# Changing a nanobody against a Knr4/Smi1-like protein

The target is a Knr4/Smi1-like domain-containing protein from Pseudomonadota.

Target sequence: MPFNLSEEQLAQTEEELGAKLPHEYREAMKLDNGGEASTEEDDWEFYPIKDTSDRERLSSTCNHIINETESCKGFGNFPEEAVAIASNGLGDQMIFIKESEHFLKGVFLWLHETGELQELAATFNEIEKL

Starting nanobody, numbered sequentially along the chain: EVQLLESGGGEVQPGGSLRLSCAASGFTFSRSYMSWYRQAPGKQREWVSTISVNGNTNYAESVKGRFTISRDNAKNTLYLQMSSLRAEDTAVYYCAKTYIINGRPSEEYASWGQGTLVTVKP

This is the structural model for those sequences.
């Protein structure tokens, strides 16, 4: 169940990741922590950002991007620098790629069967978040 | 910080052989696709070969059967064994940490070494 998200809670996740998330994604998740999106070939369910501000939010965000990214790293071809932000329900992931202290602006599809990537969008604001 | 350092370039006669090496640091080498590219004087940089995390290899048609890409994950080192060298193989050779995007190695998101020069004498 999505909720709004404070800057403070988002910053805690960014501290764990070692970089700020892309601006448009940050703003979208602050308005609606989670939610859904559509792309040409897939429907997506966003993982939330962890929110520890009360017990209900903590329990509702247990599938947050850090936990889900760690699960994806069980696959040998999941890029070490990738952060999973959404699932299409088929095992594929929408990801950001971290480069040093910053995330690249592009949004990528990780194909779980092959480990190959496809570019979904040049920036997150091109993703139709519903 | 990704660091890639190529070595093993030099001058060679046509038909000769060279082995290029690339020492990698600053990232998890064993979980990365690695590629070789080359750039001849006055030409655009071109893809030569890619090796996957699992050791699967792909080659440009111009080098297939003559070049062999390999990796040693214990030493964080990428190799390119070049044989049957020709004058058109003269170029600066670059090691790259690459992603496969839309079925092809991406130059846009690659990290590059400084390059090592291979000269095949006329």
């Amino acid at each position: 169940m999505p909720f709004n998200l404070s800057e403070e809670q988002l910053a805690q996740t960014e501290e764990e990741l070692g970089a700020k998330l892309p601006h448009e994604y940050r703003e979208a998740m602050k308005l609606d922590n989670g939610g859904e999106a559509s792309t040409e070939e897939d429907d997506w369910e966003f993982y939330p950002i962890k929110d520890t501000s009360d017990r209900e939010r903590l329990s509702s965000t247990c599938n947050h991007i850090i936990n889900e990214t760690e699960s994806c790293k069980g696959f040998g071809n999941f890029p070490e620098e990738a952060v999973a932000i959404a699932s299409n329900g088929l095992g594929d992931q929408m990801i950001f790629i971290k480069e040093s202290e910053h995330f690249l602006k592009g949004v990528f599809l990780w194909l779980h069967e092959t480990g190959e990537l496809q570019e979904l969008a040049a920036t997150f604001n091109e993703i139709e978040k519903l | 910080e990704v660091q890639l350092l190529e070595s093993g370039g030099g001058e060679v006669q046509p038909g000769g052989s060279l082995r290029l090496s690339c020492a990698a640091s600053g990232f998890t080498f064993s979980r990365s696709y690695m590629s070789w590219y080359r750039q001849a004087p006055g030409k655009q940089r071109e893809w030569v070969s890619t090796i996957s995390v699992n050791g699967n290899t792909n080659y440009a048609e111009s080098v297939k059967g003559r070049f062999t890409i390999s990796r040693d994950n214990a030493k964080n080192t990428l190799y390119l064994q070049m044989s049957s060298l020709r004058a058109e193989d003269t170029a600066v050779y670059y090691c790259a940490k690459t992603y496969i995007i839309n079925g092809r190695p991406s130059e846009e998101y690659a990290s590059w070494g400084q390059g090592t020069l291979v000269t095949v004498k006329p």

The structures here are computed rather than measured, so read every effect on binding as a prediction.

Variant 1. N54H, Y99F and Y109T together underperform the starting design by a wide margin in silico. At the start, the nanobody's Tyr99, in the CDR3 loop, hydrogen-bonds to target Glu81 and lies against target Ile97 and Leu117. Its Tyr109 rests on target Leu104 and Phe108, while its Asn54, in CDR2, makes no lasting contact. Phenylalanine lacks the hydroxyl needed for that hydrogen bond, and threonine offers much less nonpolar surface than tyrosine. Either loss could matter, but the variant yields no reliable model of the complex to check.

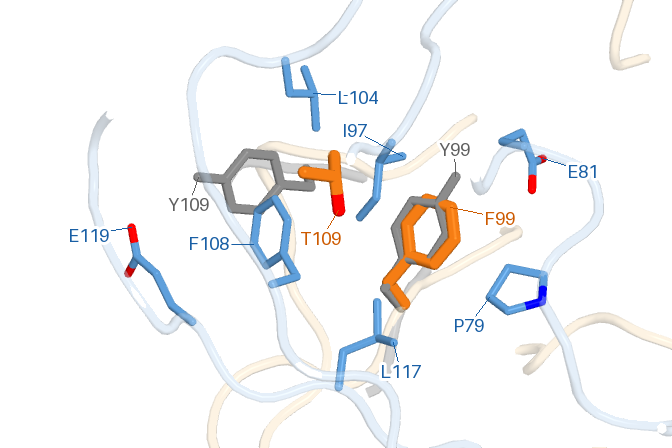
Y99F and Y109T are shown with old side chains in gray, new ones in orange and target residues, including Glu81, Leu104 and Phe108, in blue. Dashes in these pictures mark polar contacts in a single prediction; the text goes by what most predictions agree on, which may be fewer bonds.

Variant 2. N54V, G103S and Y109W, again made on the starting design, are strongly disfavored by the calculation. The nanobody's Gly103 only grazes target Glu116 and Leu117, and serine may restrict the shapes that CDR3 can take there. Tryptophan keeps position 109 aromatic but could be too bulky beside target Leu104 and Phe108. Both ideas are guesses, because the three changes come together and the nanobody's placement becomes uncertain.

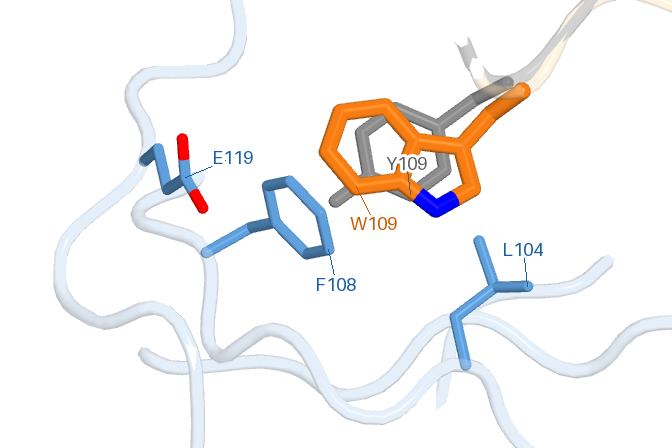
Y109W is shown beside target Leu104, Phe108 and Glu119.

Variant 3. With R31E and Y109H, predicted affinity is far lower. In the parent sequence, Arg31 of CDR1 hydrogen-bonds to the backbone of target Phe75 and Phe78 and forms a salt bridge with target Glu80. Glutamate cannot donate those hydrogen bonds, and it would bring a negative charge to an already acidic loop. Histidine, meanwhile, puts a more polar ring by target Leu104 and Phe108. The charge reversal is a plausible cause, though no clear binding geometry emerges and its effect is not isolated.

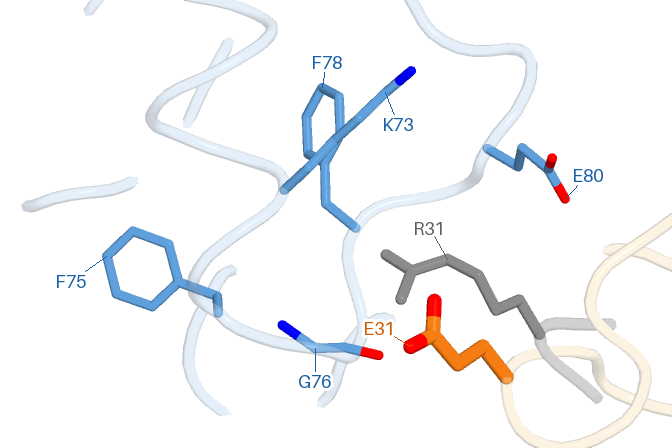
R31E appears with target Lys73, Phe75, Phe78 and Glu80.

Variant 4. With N54D, I100V and Y109L, predicted affinity is far higher, and this becomes the parent sequence. The nanobody's Asp54 makes no lasting contact, like the asparagine before it. Its Val100 does what isoleucine did, leaning on target Glu116 and sharing a main-chain hydrogen bond with target Leu117. Its Leu109 still touches target Leu104 but gives up Phe108. The new contacts arise elsewhere: nanobody Tyr33 meets target Glu116, and nanobody Val53 meets target Asn77. Smaller CDR3 side chains may let the other loops settle closer, but no single change can take the credit.

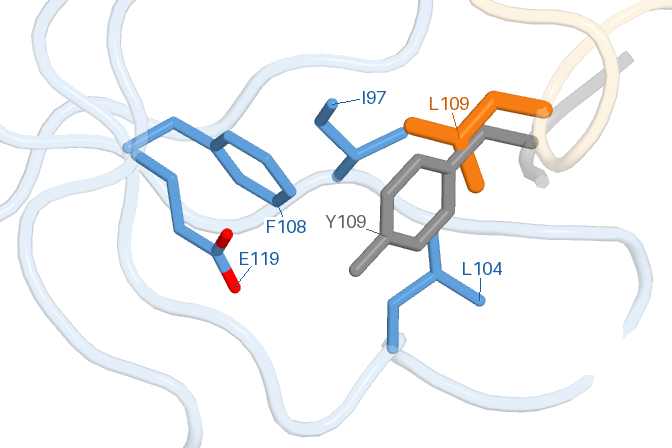
Y109L is drawn among target Ile97, Leu104, Phe108 and Glu119.

Variant 5. V53P with S106D outperforms the parent sequence in silico, and both changes are carried forward. Proline at nanobody position 53 sits against target Asn77 just as valine did, and position 106 in CDR3 has no consistent partner before or after. The contacts therefore do not explain the gain. Proline might stiffen CDR2 in a useful shape, but the aspartate could equally be acting indirectly on CDR3.

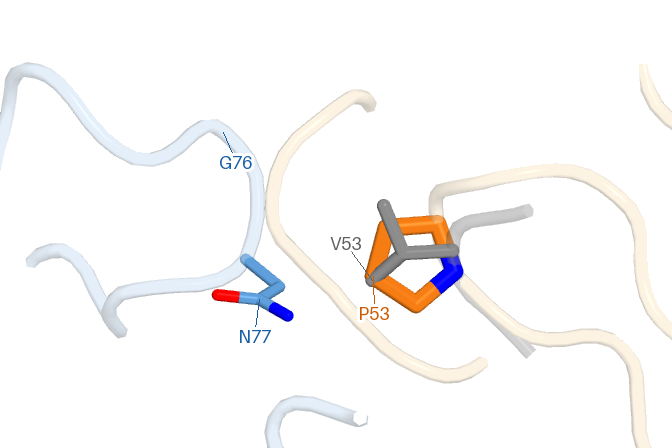
V53P is shown next to target Gly76 and Asn77.

Variant 6. V100R alone is predicted to destabilize the complex severely. The local contacts look attractive: the new arginine keeps the main-chain hydrogen bond to target Leu117, still lies against target Glu116 and adds a salt bridge to it. Nearby, however, nanobody Tyr33 loses its contact with target Gly115, which suggests that the long side chain disturbs the neighboring fit. A surface salt bridge often gains little, because both charges must shed water and a flexible side chain must hold still.

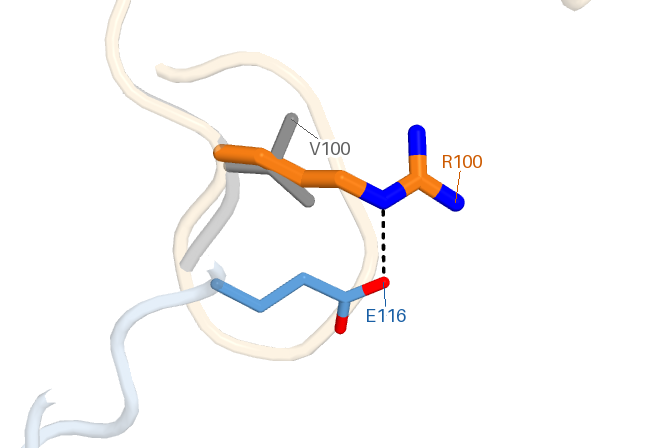
V100R is drawn with target Glu116.

Variant 7. The nanobody carrying R31K, Y33R and N102Y is predicted to bind much more weakly. In the parent sequence, Arg31 now hydrogen-bonds to the backbone of target Lys73, Phe75 and Phe78, and Tyr33 to that of target Thr114. The nanobody's Asn102 pairs its main chain with target Leu117 and bonds to the backbone of target Glu119. Lysine keeps arginine's charge but lacks its broad fan of donors, while the other two changes alter side-chain shape considerably. Any of these could disrupt the backbone contacts, and the model is too uncertain to say which.

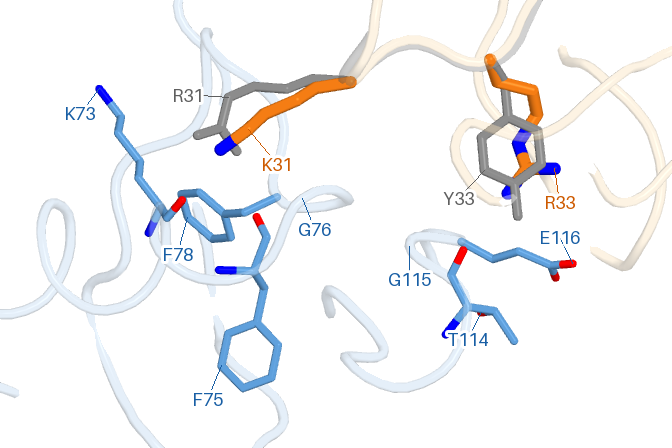
R31K and Y33R are laid onto the parent sequence's pose, near target Lys73, Phe75, Phe78, Thr114 and Gly115.

Variant 8. The single change I101T is heavily disfavored by the calculation. The nanobody's Ile101 nestles against target Phe108 and Leu117, hydrophobic residues on the target's strands. Threonine branches in the same way but is shorter and brings a hydroxyl to this oily patch. With only that difference, the nanobody no longer finds a well-defined position, so nonpolar contact here appears to be an anchor of the interface.

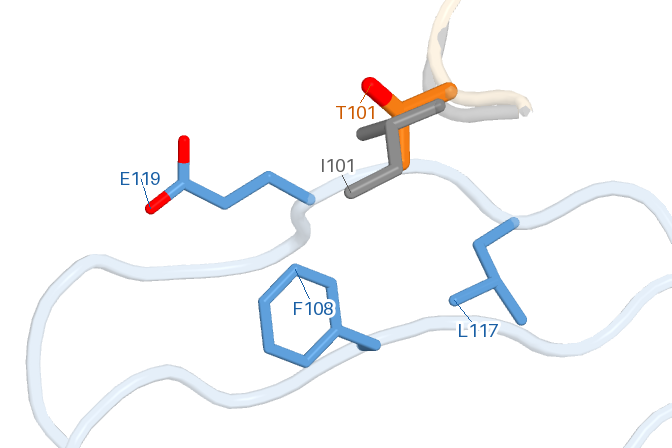
I101T appears alongside target Phe108, Leu117 and Glu119.

Variant 9. Combining V100I, N102D and L109Y gives a much lower predicted affinity. The nanobody's positions 100 and 109 return to their starting residues and keep the partners they have in the parent sequence. Its Asp102 also preserves the hydrogen bonds to target Leu117 and Glu119, but now places a negative charge close to that glutamate. Repulsion is the most visible explanation, although restoring the larger tyrosine at 109 may contribute too.

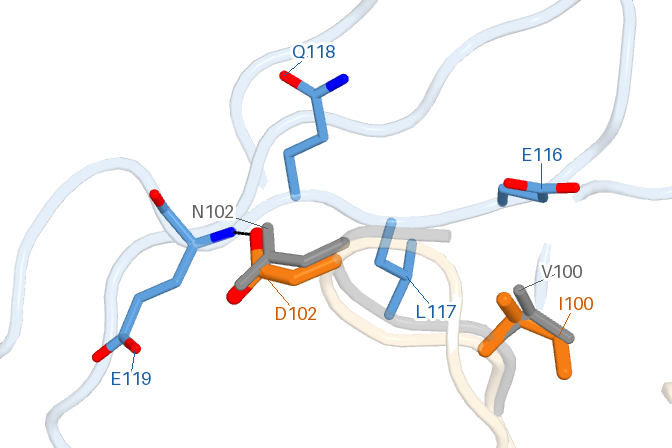
N102D and V100I are shown along target Glu116, Leu117, Gln118 and Glu119.

Variant 10. G103H leaves predicted affinity about the same, and the parent sequence keeps its glycine. That glycine only brushes target Glu116, whereas histidine forms a hydrogen bond to it. The new bond may simply be offset by lost interactions with water or by the cost of replacing a flexible loop residue. The position evidently has room for at least this larger side chain.

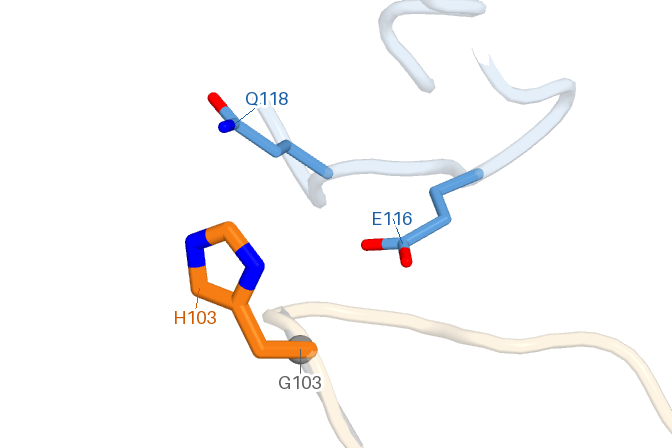
G103H is shown near target Glu116 and Gln118.

Variant 11. S32Y is predicted to stabilize the complex and joins the parent sequence. Serine at this CDR1 position has no regular contact with the target. Tyrosine reaches far enough to lie against target Pro79 and Glu81, and it hydrogen-bonds to both Glu81 and the backbone of target Glu80. The nanobody's Tyr99 also gains close contact with target Glu81. Tyrosine seems to suit this loop because it offers a flat ring for the proline and a hydroxyl for the surrounding polar groups.

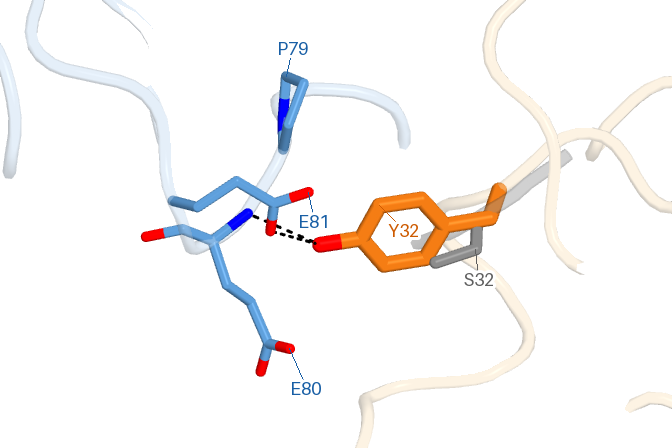
S32Y is drawn with target Pro79, Glu80 and Glu81.

Variant 12. V100I, this time alone, performs on a par with the parent sequence in silico, so valine stays. Both residues rest on target Glu116 and make the same main-chain hydrogen bond with target Leu117. If this indifference also holds in the earlier backgrounds, the gain in variant 4 probably comes from N54D, Y109L or both. Likewise, the loss in variant 9 would come from N102D, L109Y or both.

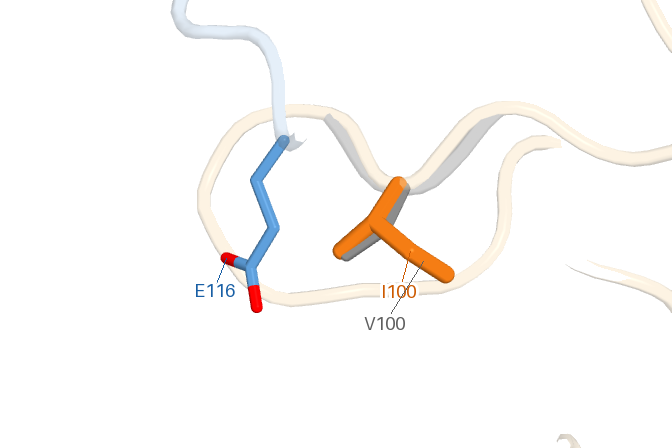
V100I appears beside target Glu116.

Variant 13. Y32R, Y33N and G103I are predicted to make the nanobody bind far more weakly. They remove two CDR1 rings, Tyr32 from target Pro79 and Glu81, and Tyr33 from target Gly115 and Glu116. Asparagine is probably also too short to keep the hydrogen bond to target Thr114. Arginine might seem a match for the acidic loop, yet this combination produces no dependable bound structure. The lost rings are a reasonable explanation, but the branched isoleucine in CDR3 cannot be ruled out.

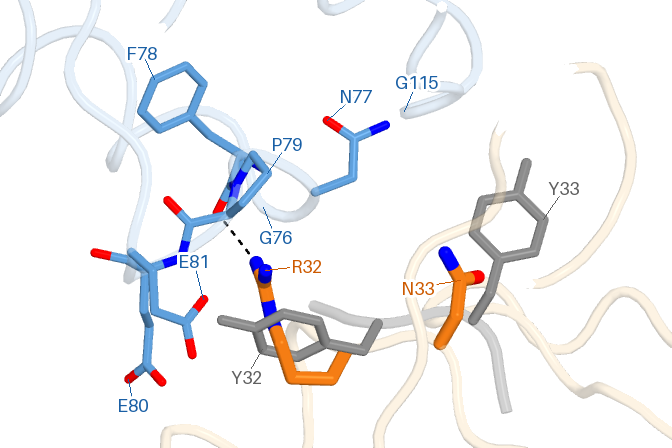
Y32R and Y33N are shown with target residues including Pro79, Glu80, Glu81 and Gly115.

Variant 14. R31A underperforms the parent sequence in silico. Alanine touches target Asn77, but it cannot replace arginine's hydrogen bonds to the backbone of target Lys73, Phe75 and Phe78. The nanobody's Tyr99 also loses its snug fit against target Glu81. In this parent sequence Arg31 no longer shows a salt bridge with target Glu80, so its value seems to lie mainly in donating hydrogen bonds to backbone carbonyls.

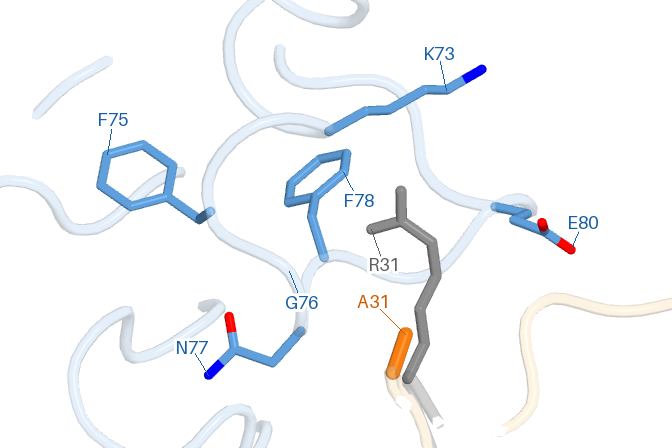
R31A is drawn among target Lys73, Phe75, Asn77 and Phe78.

Variant 15. The calculation strongly disfavors F27M with G103A. The nanobody's Phe27 only skims target Glu80, as its Gly103 does target Glu116, and neither replacement holds a contact. More tellingly, nanobody Ile101 loses touch with target Phe108. The effect may be indirect, with Phe27 supporting the shape of CDR1 or alanine shifting CDR3. Since histidine is tolerated at 103, a simple lack of space there is unlikely to be the reason.

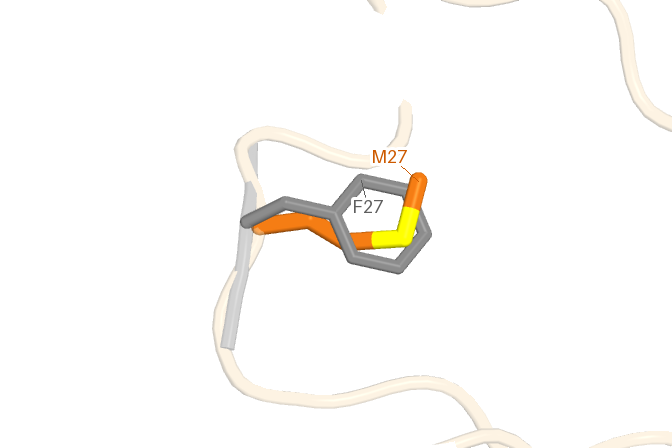
F27M is shown with the parent nanobody laid onto the variant's pose and no target residue near enough to draw.

The best design overall is variant 11, which carries S32Y, V53P, N54D, I100V, S106D and Y109L. It has a well-defined modeled interface and is predicted to bind far more tightly than the starting nanobody.

Final sequence: EVQLLESGGGEVQPGGSLRLSCAASGFTFSRYYMSWYRQAPGKQREWVSTISPDGNTNYAESVKGRFTISRDNAKNTLYLQMSSLRAEDTAVYYCAKTYVINGRPDEELASWGQGTLVTVKP

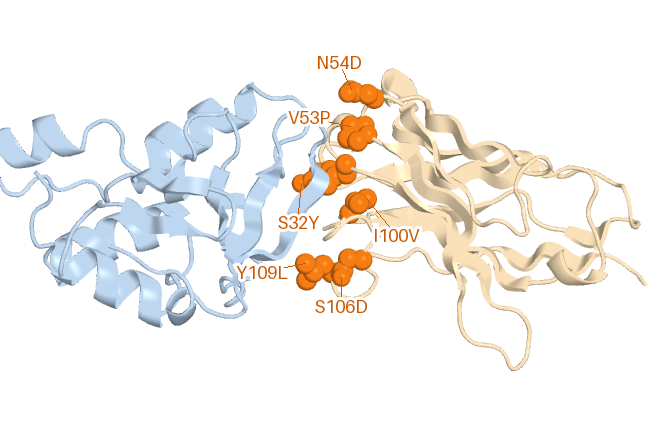
The final complex is shown with the target in pale blue, the nanobody in pale orange and side chains that differ from the start as orange spheres.

Along the target's strands, the predictions favor main-chain pairing backed by nonpolar contact. Nanobody positions 100 and 102 both hydrogen-bond to target Leu117, with valine or isoleucine suiting the first and neutral asparagine the second. The nanobody's Ile101 covers target Phe108 and Leu117, and its Leu109 meets target Leu104, though that leucine is never tested alone.

Around the target's loops, the predictions favor hydrogen-bond donors and aromatic rings. On the nanobody, Arg31 holds the backbone of target Lys73, Phe75 and Phe78, Thr28 bonds to target Glu80, and Tyr33 reaches target Thr114. Its Tyr32 and Tyr99 lie against target Pro79 and bond to target Glu81, which also pairs with nanobody Lys97.

The clearest changes to avoid are threonine at 101, arginine at 100 and alanine at 31. Acidic residues at 31 or 102 and loss of the tyrosines at 32, 33 or 99 also look unfavorable, though only in combined changes. Acidic as this site is, the predictions favor side chains that fit its backbone and hydrophobic patches, and an added positive charge is no guarantee of a gain.